User: How can a small helical binder cover a site where greasy and aromatic side chains lie among exposed loop backbone and charges of both signs? My target is a YqcC-like domain-containing protein from Gammaproteobacteria.

Target: MVAVLISQPVPTMTSPQNSQALAQAADCVLAVEQAMRDGGLWHTDVPTPAAMASRTPFCADTLAFTEWLQFIFVPRMRELIETGGPLPSASGIAVMAEAKLTGNSSAENLVIEVLAAFDRLVEREAG

Starting minibinder: MSSSAAERARRRYIIKEIIKGYQAEIDMYLSDPEDAEPYLTDEEFIEELYSSEDPEAYLERVRDDPGYSENAREQARQWLILVKYILER

Backbone model:
Amino acid sequence: MVAVLISQPVPTMTSPQNSQALAQAADCVLAVEQAMRDGGLWHTDVPTPAAMASRTPFCADTLAFTEWLQFIFVPRMRELIETGGPLPSASGIAVMAEAKLTGNSSAENLVIEVLAAFDRLVEREAG
Amino acid sequence: MSSSAAERARRRYIIKEIIKGYQAEIDMYLSDPEDAEPYLTDEEFIEELYSSEDPEAYLERVRDDPGYSENAREQARQWLILVKYILER
């Protein structure tokens, strides 16, 4: 099913389902950041502007997956949530986490679990 | 070790999930269309990749065939990087 990209009205919507989904997404995003900070996965160095401007999906040629999470996913999702959405129309980020986080630490496993929950939330809300 | 049918099914599952993740990445930039511009992928390319029994072979074919547009060939190069990054572990 191909989603039609249409400009949506700026949400001043107080729909309980929309605001609940955004709150759940915010919890996922915060849990990712918290797990990464607690587990030593949060980077101190900011990637170069060139690395951030990669045209490869997920910046896979220039960023580690944890850099993509920290410098792209977290801030973009935070801004999306703060402006009232909408949430993405699909998500399959957990499979990337499984492949790139080898599962050798509790922090990596938690990130994988939270991203799986994020994927399920997005898919549930889109359907 | 594993059957080639099971391995093809695993690879197809991973590719389908990555395409959904790519959709999420695009959707995160909707308020900044200029930032989304590098992710504007030909619908036909994504549909063919999604349905492919051998997505790497499809991507290599597109990358190497001058009958495809330069944009399509560049997208194939980018996706081969991602696919190898994910699948060759």
């Amino acid at each position: 099913m191909v989603a039609v990209l249409i400009s949506q009205p700026v949400p001043t919507m107080t729909s309980p389902q929309n605001s609940q989904a955004l709150a759940q997404a915010a919890d996922c995003v915060l849990a990712v950041e918290q797990a990464m900070r607690d587990g030593g996965l949060w980077h101190t160095d900011v990637p170069t502007p060139a690395a951030m401007a990669s045209r490869t999906p997920f910046c896979a040629d220039t960023l580690a997956f944890t850099e993509w999470l920290q410098f792209i996913f977290v801030p973009r999702m935070r801004e999306l949530i703060e402006t009232g959405g909408p949430l993405p129309s699909a998500s399959g980020i957990a499979v990337m986490a499984e492949a790139k986080l080898t599962g050798n630490s509790s922090a990596e496993n938690l990130v994988i679990e939270v991203l799986a929950a994020f994927d399920r939330l997005v898919e549930r809300e889109a359907g | 070790m594993s059957s080639s049918a099971a391995e093809r099914a695993r690879r197809r599952y991973i590719i389908k999930e990555i395409i959904k993740g790519y959709q999420a990445e695009i959707d995160m930039y909707l308020s900044d269309p200029e930032d989304a511009e590098p992710y504007l992928t030909d619908e036909e390319f994504i549909e063919e990749l999604y349905s492919s029994e051998d997505p790497e072979a499809y991507l290599e074919r597109v990358r190497d065939d001058p009958g495809y547009s330069e944009n399509a060939r560049e997208q194939a190069r980018q996706w081969l990087i991602l696919v190898k990054y994910i699948l060759e572990r």

Model: It has to bury nonpolar surface while leaving polar groups with partners or water. Here the binder's first helix lies across target F58, W68, R76 and the P88–S91 loop, while its fifth meets the R55–D61 loop and the helix bearing M96. Every structure and binding outcome discussed here is a computed prediction, with nothing measured.

User: Up, down, or flat: predicted binding after Y22S?

Model: Far down, so the starting design remains the parent, the best design so far. Serine in this first-helix position still meets target P57, but binder D32 loses its salt bridge to target R76. The larger ring may help seat the helix.

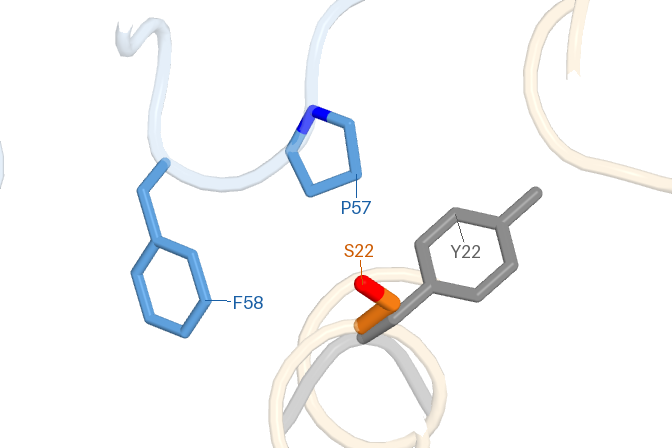
Y22S beside target P57 and F58, with the old side chain gray, the new one orange and target residues blue. Dashes in these pictures mark polar contacts in a single prediction; the text counts only contacts that most of the models share.

User: Tell me if E25S compromises predicted binding.

Model: Yes, severely. Binder E25, in the first helix, rests against target F58 and W68, hydrogen-bonding to the F58 backbone and to W68. Serine only grazes target P88 and S89 in a shifted pose, suggesting that it cannot hold the original spot.

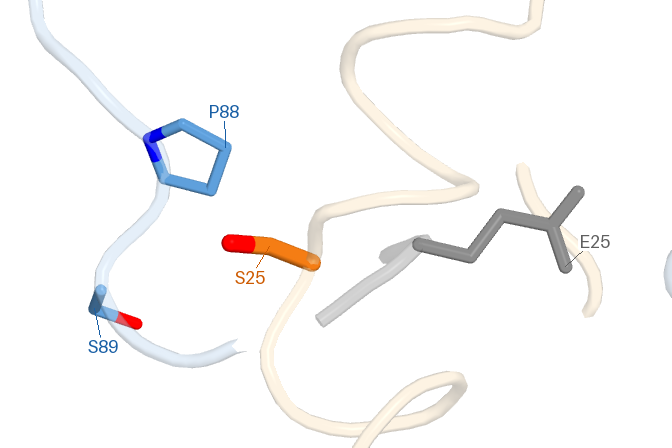
E25S near target P88 and S89, with the old binder laid onto the new pose.

User: Is the candidate with G21Y, L82Q and Y85S predicted to bind more strongly?

Model: No, it appears to bind far more weakly, and cannot be placed reliably. In the parent, G21 sits close to target F58 and G92, L82 covers target P57, F58, A60 and M96, and Y85 meets target K100. Crowding and lost nonpolar contact are both plausible, but the mutations cannot be separated.

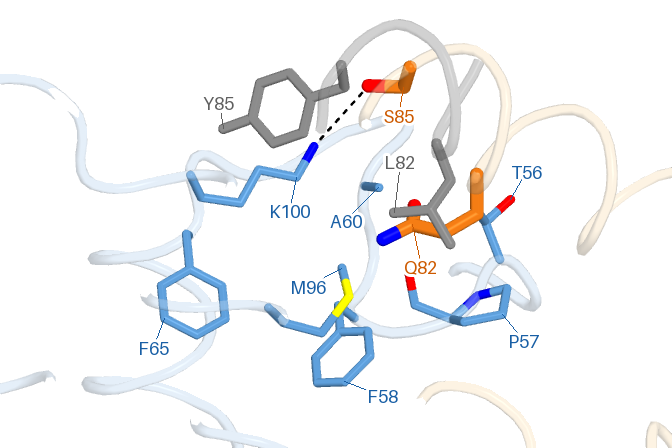
L82Q and Y85S with target P57, F58, M96 and K100.

User: How does G21Q alone fare against the parent in the predictions?

Model: Much worse. Glutamine presses against target F58 and G92, which glycine hardly reaches, but binder E25 loses its hydrogen bond to target W68 and other first-helix contacts go. A long side chain here probably wedges the helix away.

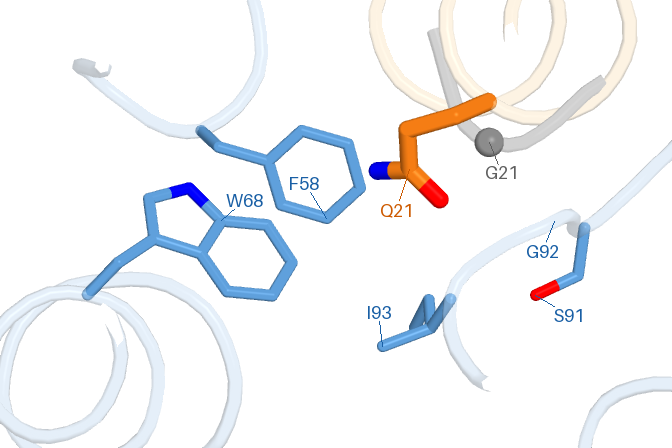
G21Q among target F58, W68, S91, G92 and I93.

User: If D27P and Y85A go in, is the modelled complex more or less stable?

Model: Much less stable. Binder D27 lies against target P88 and hydrogen-bonds to the backbone and side chain of S89. Proline loses these contacts and may distort the first helix. The pose shifts, with binder A85 reaching target A60 and bonding through its backbone to K100. Either mutation could contribute.

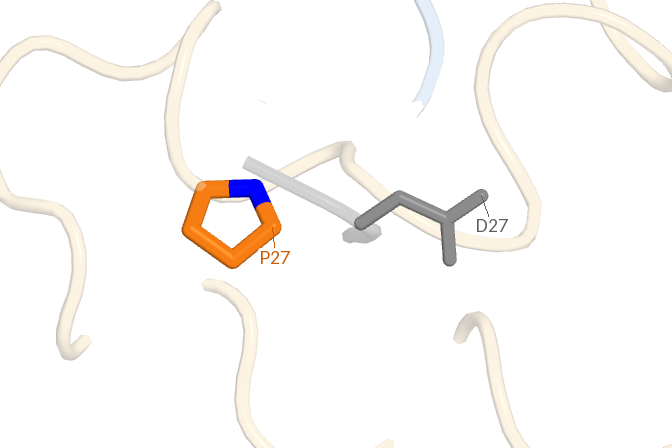
D27P, with the old binder laid onto the new pose.

User: Do E25M and L82D make the predicted association less stable?

Model: Yes, far less, with no dependable binding arrangement. Methionine cannot reproduce glutamate's hydrogen bonds to target F58 and W68, and aspartate brings charge to the nonpolar patch around target P57. Burying that charge could be costly, though this pair does not isolate it.

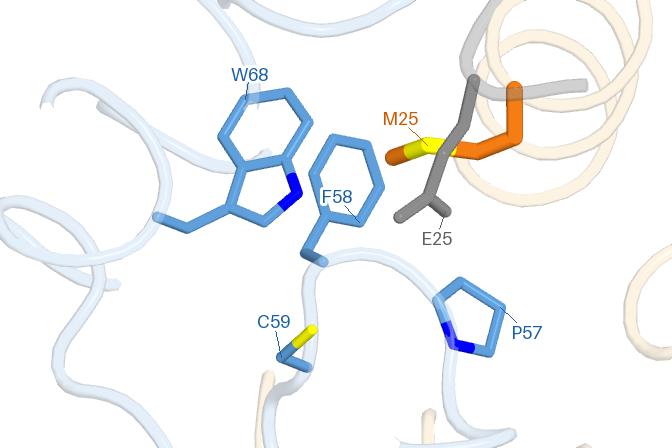
E25M beside target P57, F58, C59 and W68.

User: Up, down, or flat: computed binding after L30A?

Model: Up, and this candidate becomes the parent. The leucine, in the loop after the first helix, brushes target L5, while alanine makes no lasting contact. Farther away, binder Y85 gains a hydrogen bond to the target F65 backbone. The local contacts do not explain the gain.

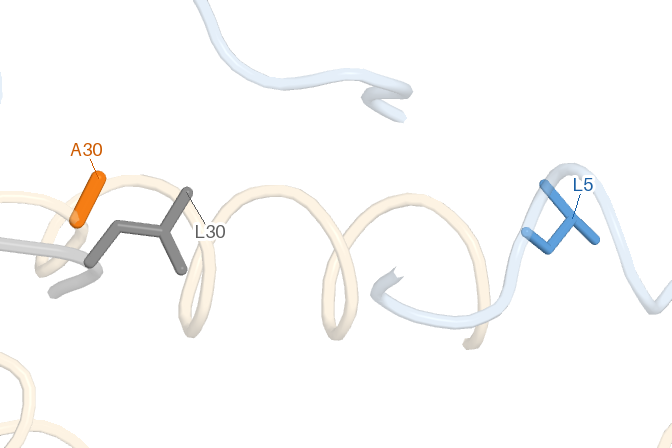
L30A near target L5.

User: Tell me if Y29Q is expected to compromise binding.

Model: Yes, it is. The tyrosine, at the end of the first helix, leans on target R76, which glutamine scarcely reaches. Binder D35 also loses its salt bridge to that arginine, so the ring may help position it.

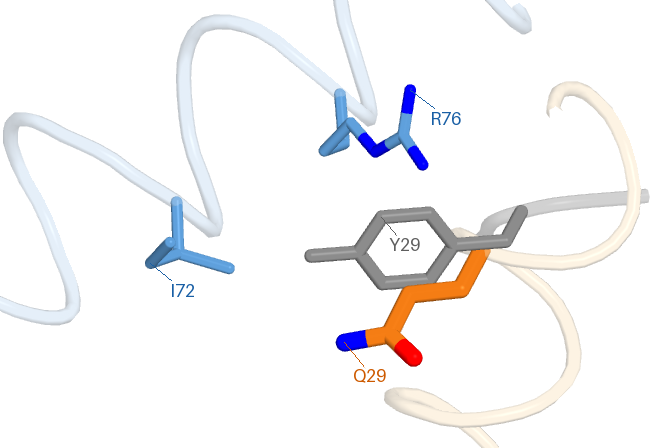
Y29Q beside target I72 and R76.

User: Is a candidate with E25T, Q78N and Y85A predicted to bind more strongly?

Model: Yes, it appears to, and all three mutations are carried forward. Threonine gives up glutamate's hydrogen bonds but, unlike serine, stays against target W68, perhaps through its extra methyl group. In the fifth helix, N78 keeps contact with target R55 and T56 and adds a hydrogen bond to the R55 backbone, while A85 sheds most of tyrosine's contacts. No single mutation can take the credit.

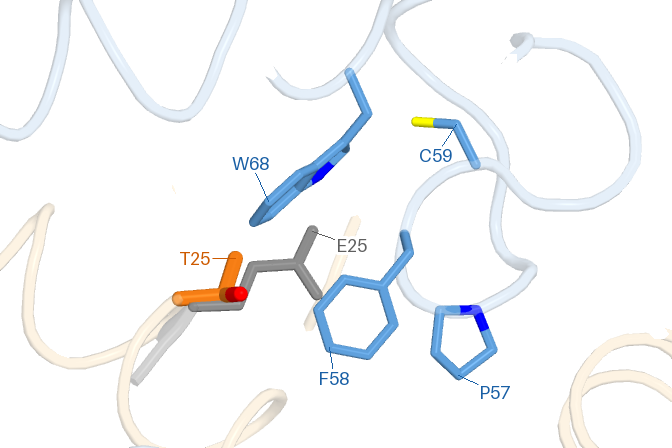
E25T beside target P57, F58, C59 and W68.

User: How is I18A with M28I predicted to fare against this parent?

Model: Far worse. Both sit in the first helix, where position 18 touches the target only lightly before and after. Isoleucine at 28 keeps target R76 and M77 but loses F73 and a backbone hydrogen bond to R76. Flexible methionine may fit better, although I18A could also matter.

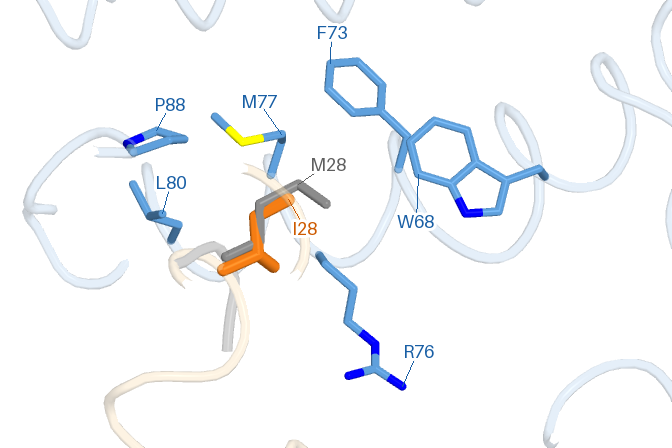
M28I among target W68, F73, R76 and M77.

User: With M28I, Y29Q and I86L, is the computed complex more or less stable?

Model: Much less stable. Binder I28 keeps methionine's contacts this time, Q29 leaves target R76 to hydrogen-bond with W68 and the S54–F58 loop backbone, and L86 keeps target M96 but loses A99. Binder D32 also loses its salt bridge to target R76. The new hydrogen bonds apparently do not compensate.

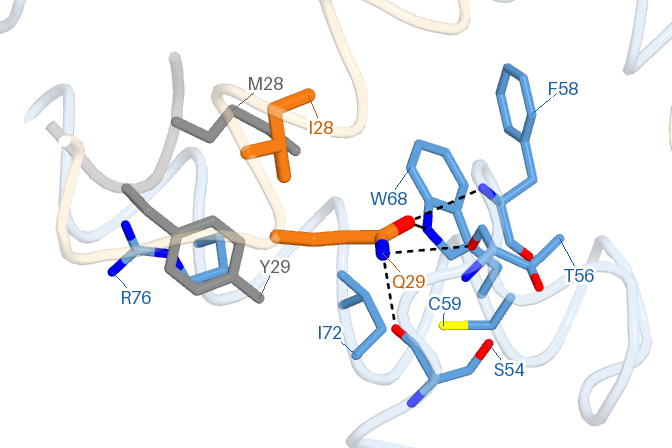
M28I and Y29Q with target S54, T56, F58, W68 and R76.

User: Do M28I and D35E make the modelled association less stable?

Model: Yes, it becomes less stable. The longer E35, in the second helix, forms a salt bridge to target R76, but binder D32 loses its own, and I28 lets go of target F73. One bridge may simply replace another while the nonpolar fit suffers.

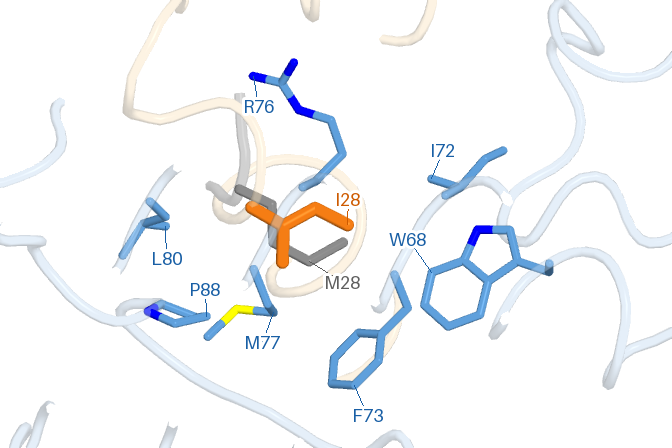
M28I with target I72, F73, R76 and M77.

User: Up, down, or flat: predicted binding after Y29Q alone on the current parent?

Model: Sharply down. Glutamine abandons target R76 for hydrogen bonds to W68 and the backbone of S54, T56, F58 and C59. The pose shifts, and binder K20 leaves target A90 and S91. The new bonds seem to come at the expense of the wider fit.

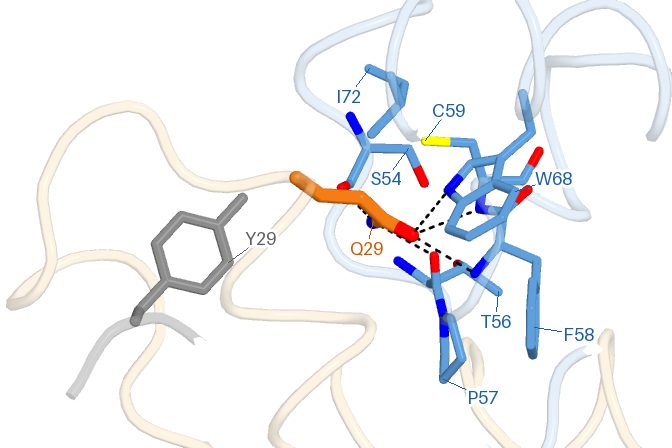
Y29Q with target S54, T56, F58, C59 and W68, the old binder laid onto the new pose.

User: Tell me if Y39F with D64A compromises predicted binding.

Model: It doesn't; it strengthens it, and both mutations join the parent. In the second helix, Y39 hydrogen-bonds to the target M52 backbone, whereas phenylalanine, lacking the hydroxyl, settles against target R55 and P57. Arginine and proline both offer good surfaces for a ring. Position 64, in the fourth helix, makes no persistent contact either way, but its contribution cannot be excluded.

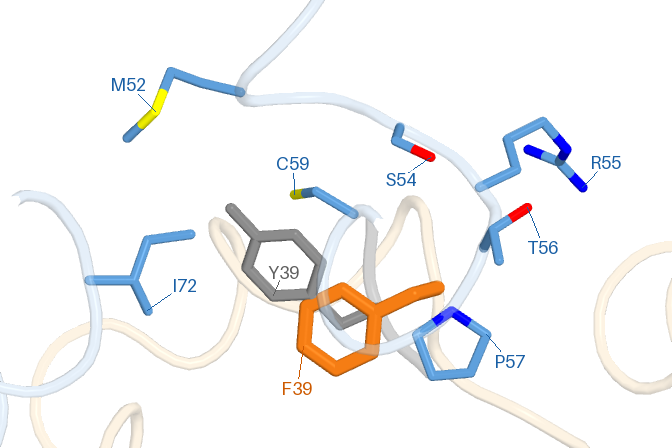
Y39F near target M52, R55 and P57.

User: Is the P38E candidate predicted to bind more strongly?

Model: No, it appears to bind more weakly. Both residues touch target A53, so the contacts offer no explanation. Proline's rigidity may help shape this part of the second helix.

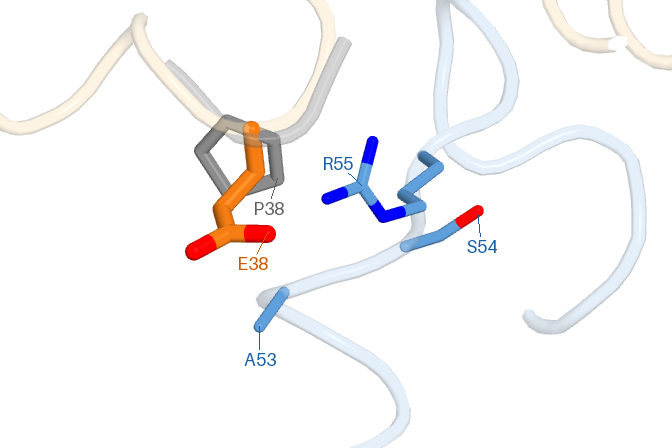
P38E beside target A53, S54 and R55.

User: How do E47A and L82Y fare together in the predictions?

Model: Far worse than the parent. Position 47, in the third helix, has no regular target partner before or after. Tyrosine at 82 keeps target P57 and F58 but trades A60 for M96, and binder E17 loses target G92. The ring may be too bulky, though its effect is not isolated.

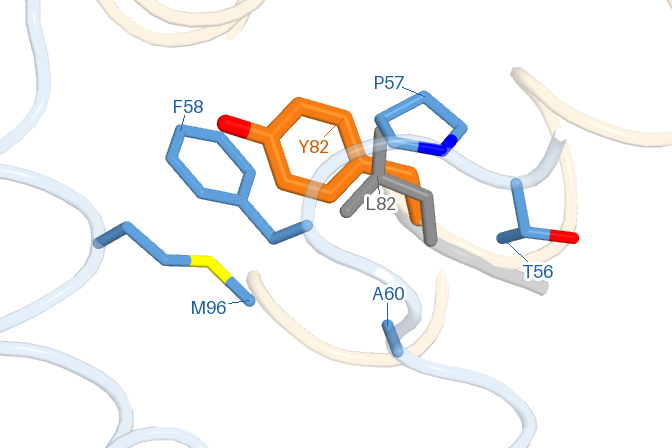
L82Y among target P57, F58, A60 and M96.

User: If M1G, L40G and I86L go in, is the predicted complex more or less stable?

Model: Much less stable. Position 1 stays free of the target, G40 in a loop now skims target R55, and L86 loses target A99. Binder F39 also comes off target R55 and P57, perhaps because the neighboring glycine loosens the backbone. The individual effects are unresolved.

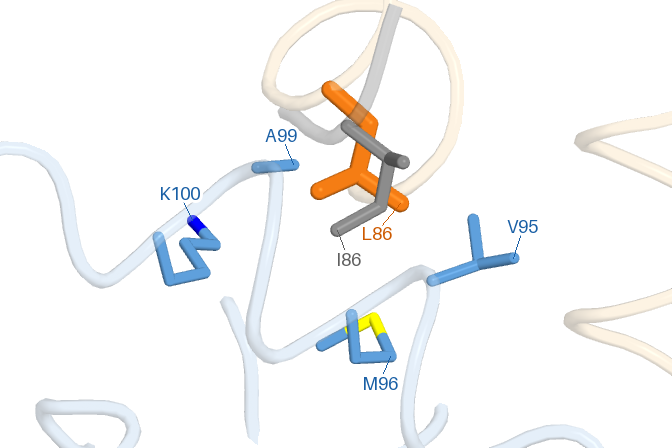
I86L beside target V95, M96, A99 and K100.

User: With F39 in the parent, does Y29Q make the computed association less stable?

Model: Yes, by a large margin. Tyrosine's contacts with target I72 and R76 give way to hydrogen bonds with W68 and the S54–C59 loop backbone, and the pose shifts again. The repeated loss across parents suggests that the ring's place against target R76 matters.

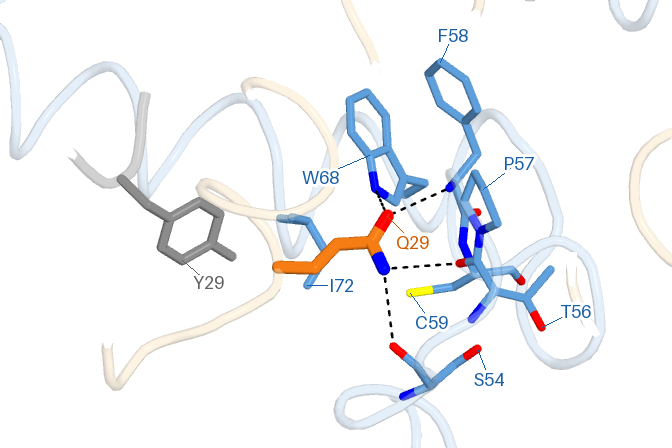
Y29Q near target S54, F58, C59, W68 and I72, the old binder laid onto the new pose.

User: Up, down, or flat: expected binding after E43R?

Model: Far down. Neither side chain at this third-helix position holds a target contact. However, binder D42 gains a salt bridge to target R55, binder F39 loses that arginine, and binder P38 leaves target A53. The charge reversal may rearrange this edge indirectly.

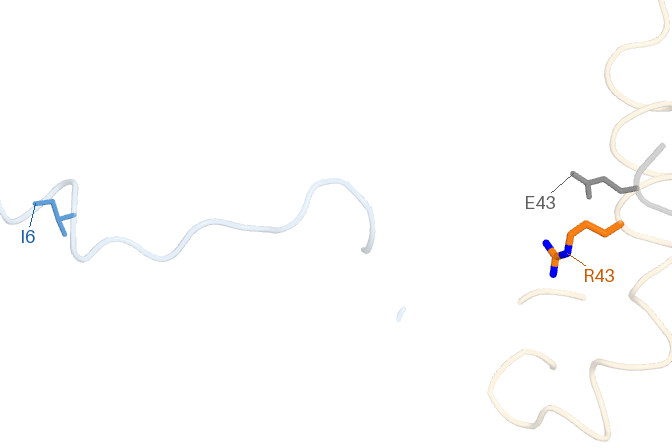
E43R with target I6.

User: Which design comes out best overall?

Model: The one carrying E25T, L30A, Y39F, D64A, Q78N and Y85A. It is predicted to bind far better than the starting design, with a confidently modelled interface.

Final sequence: MSSSAAERARRRYIIKEIIKGYQATIDMYASDPEDAEPFLTDEEFIEELYSSEDPEAYLERVRADPGYSENAREQARNWLILVKAILER

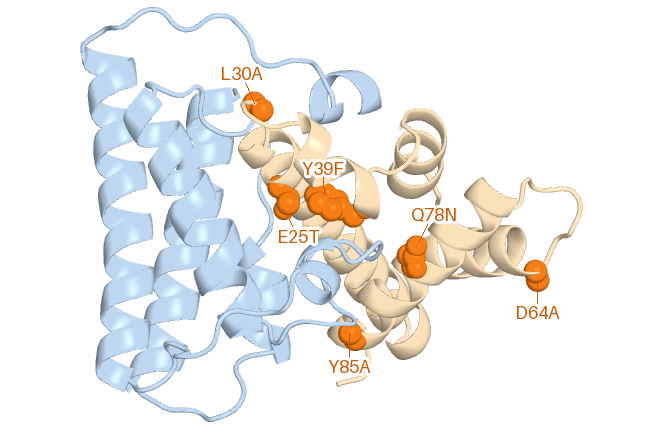
The final complex, with the target pale blue, the binder pale orange and side chains that differ from the start as orange spheres.

User: What does this target want from a binder?

Model: The predictions favor a closely seated first helix, with glycine at 21, an aromatic Y22 against target P57 and F58, and a residue at 25 that stays on target W68, as threonine does. Binder D27 supplies hydrogen bonds to target S89, flexible M28 reaches among target W68, F73 and M77, and the Y29 ring lies against target I72 and R76, with acidic D35 nearby on the binder.

Around the target's R55–A60 loop, they favor binder P38, a nonpolar ring at 39, a hydrogen-bonding asparagine at 78 and leucine at 82, while isoleucine at 86 meets target M96 and A99. The preferences at 27, 28, 35, 39, 78, 82 and 86, and for threonine at 25, come from combined mutations and are less certain.

The predictions argue against bulk at 21, serine at 22 or 25, glutamine at 29, glutamate at 38 and arginine at 43. More broadly, they favor preserving the nonpolar fit over adding hydrogen bonds that come with a shifted pose.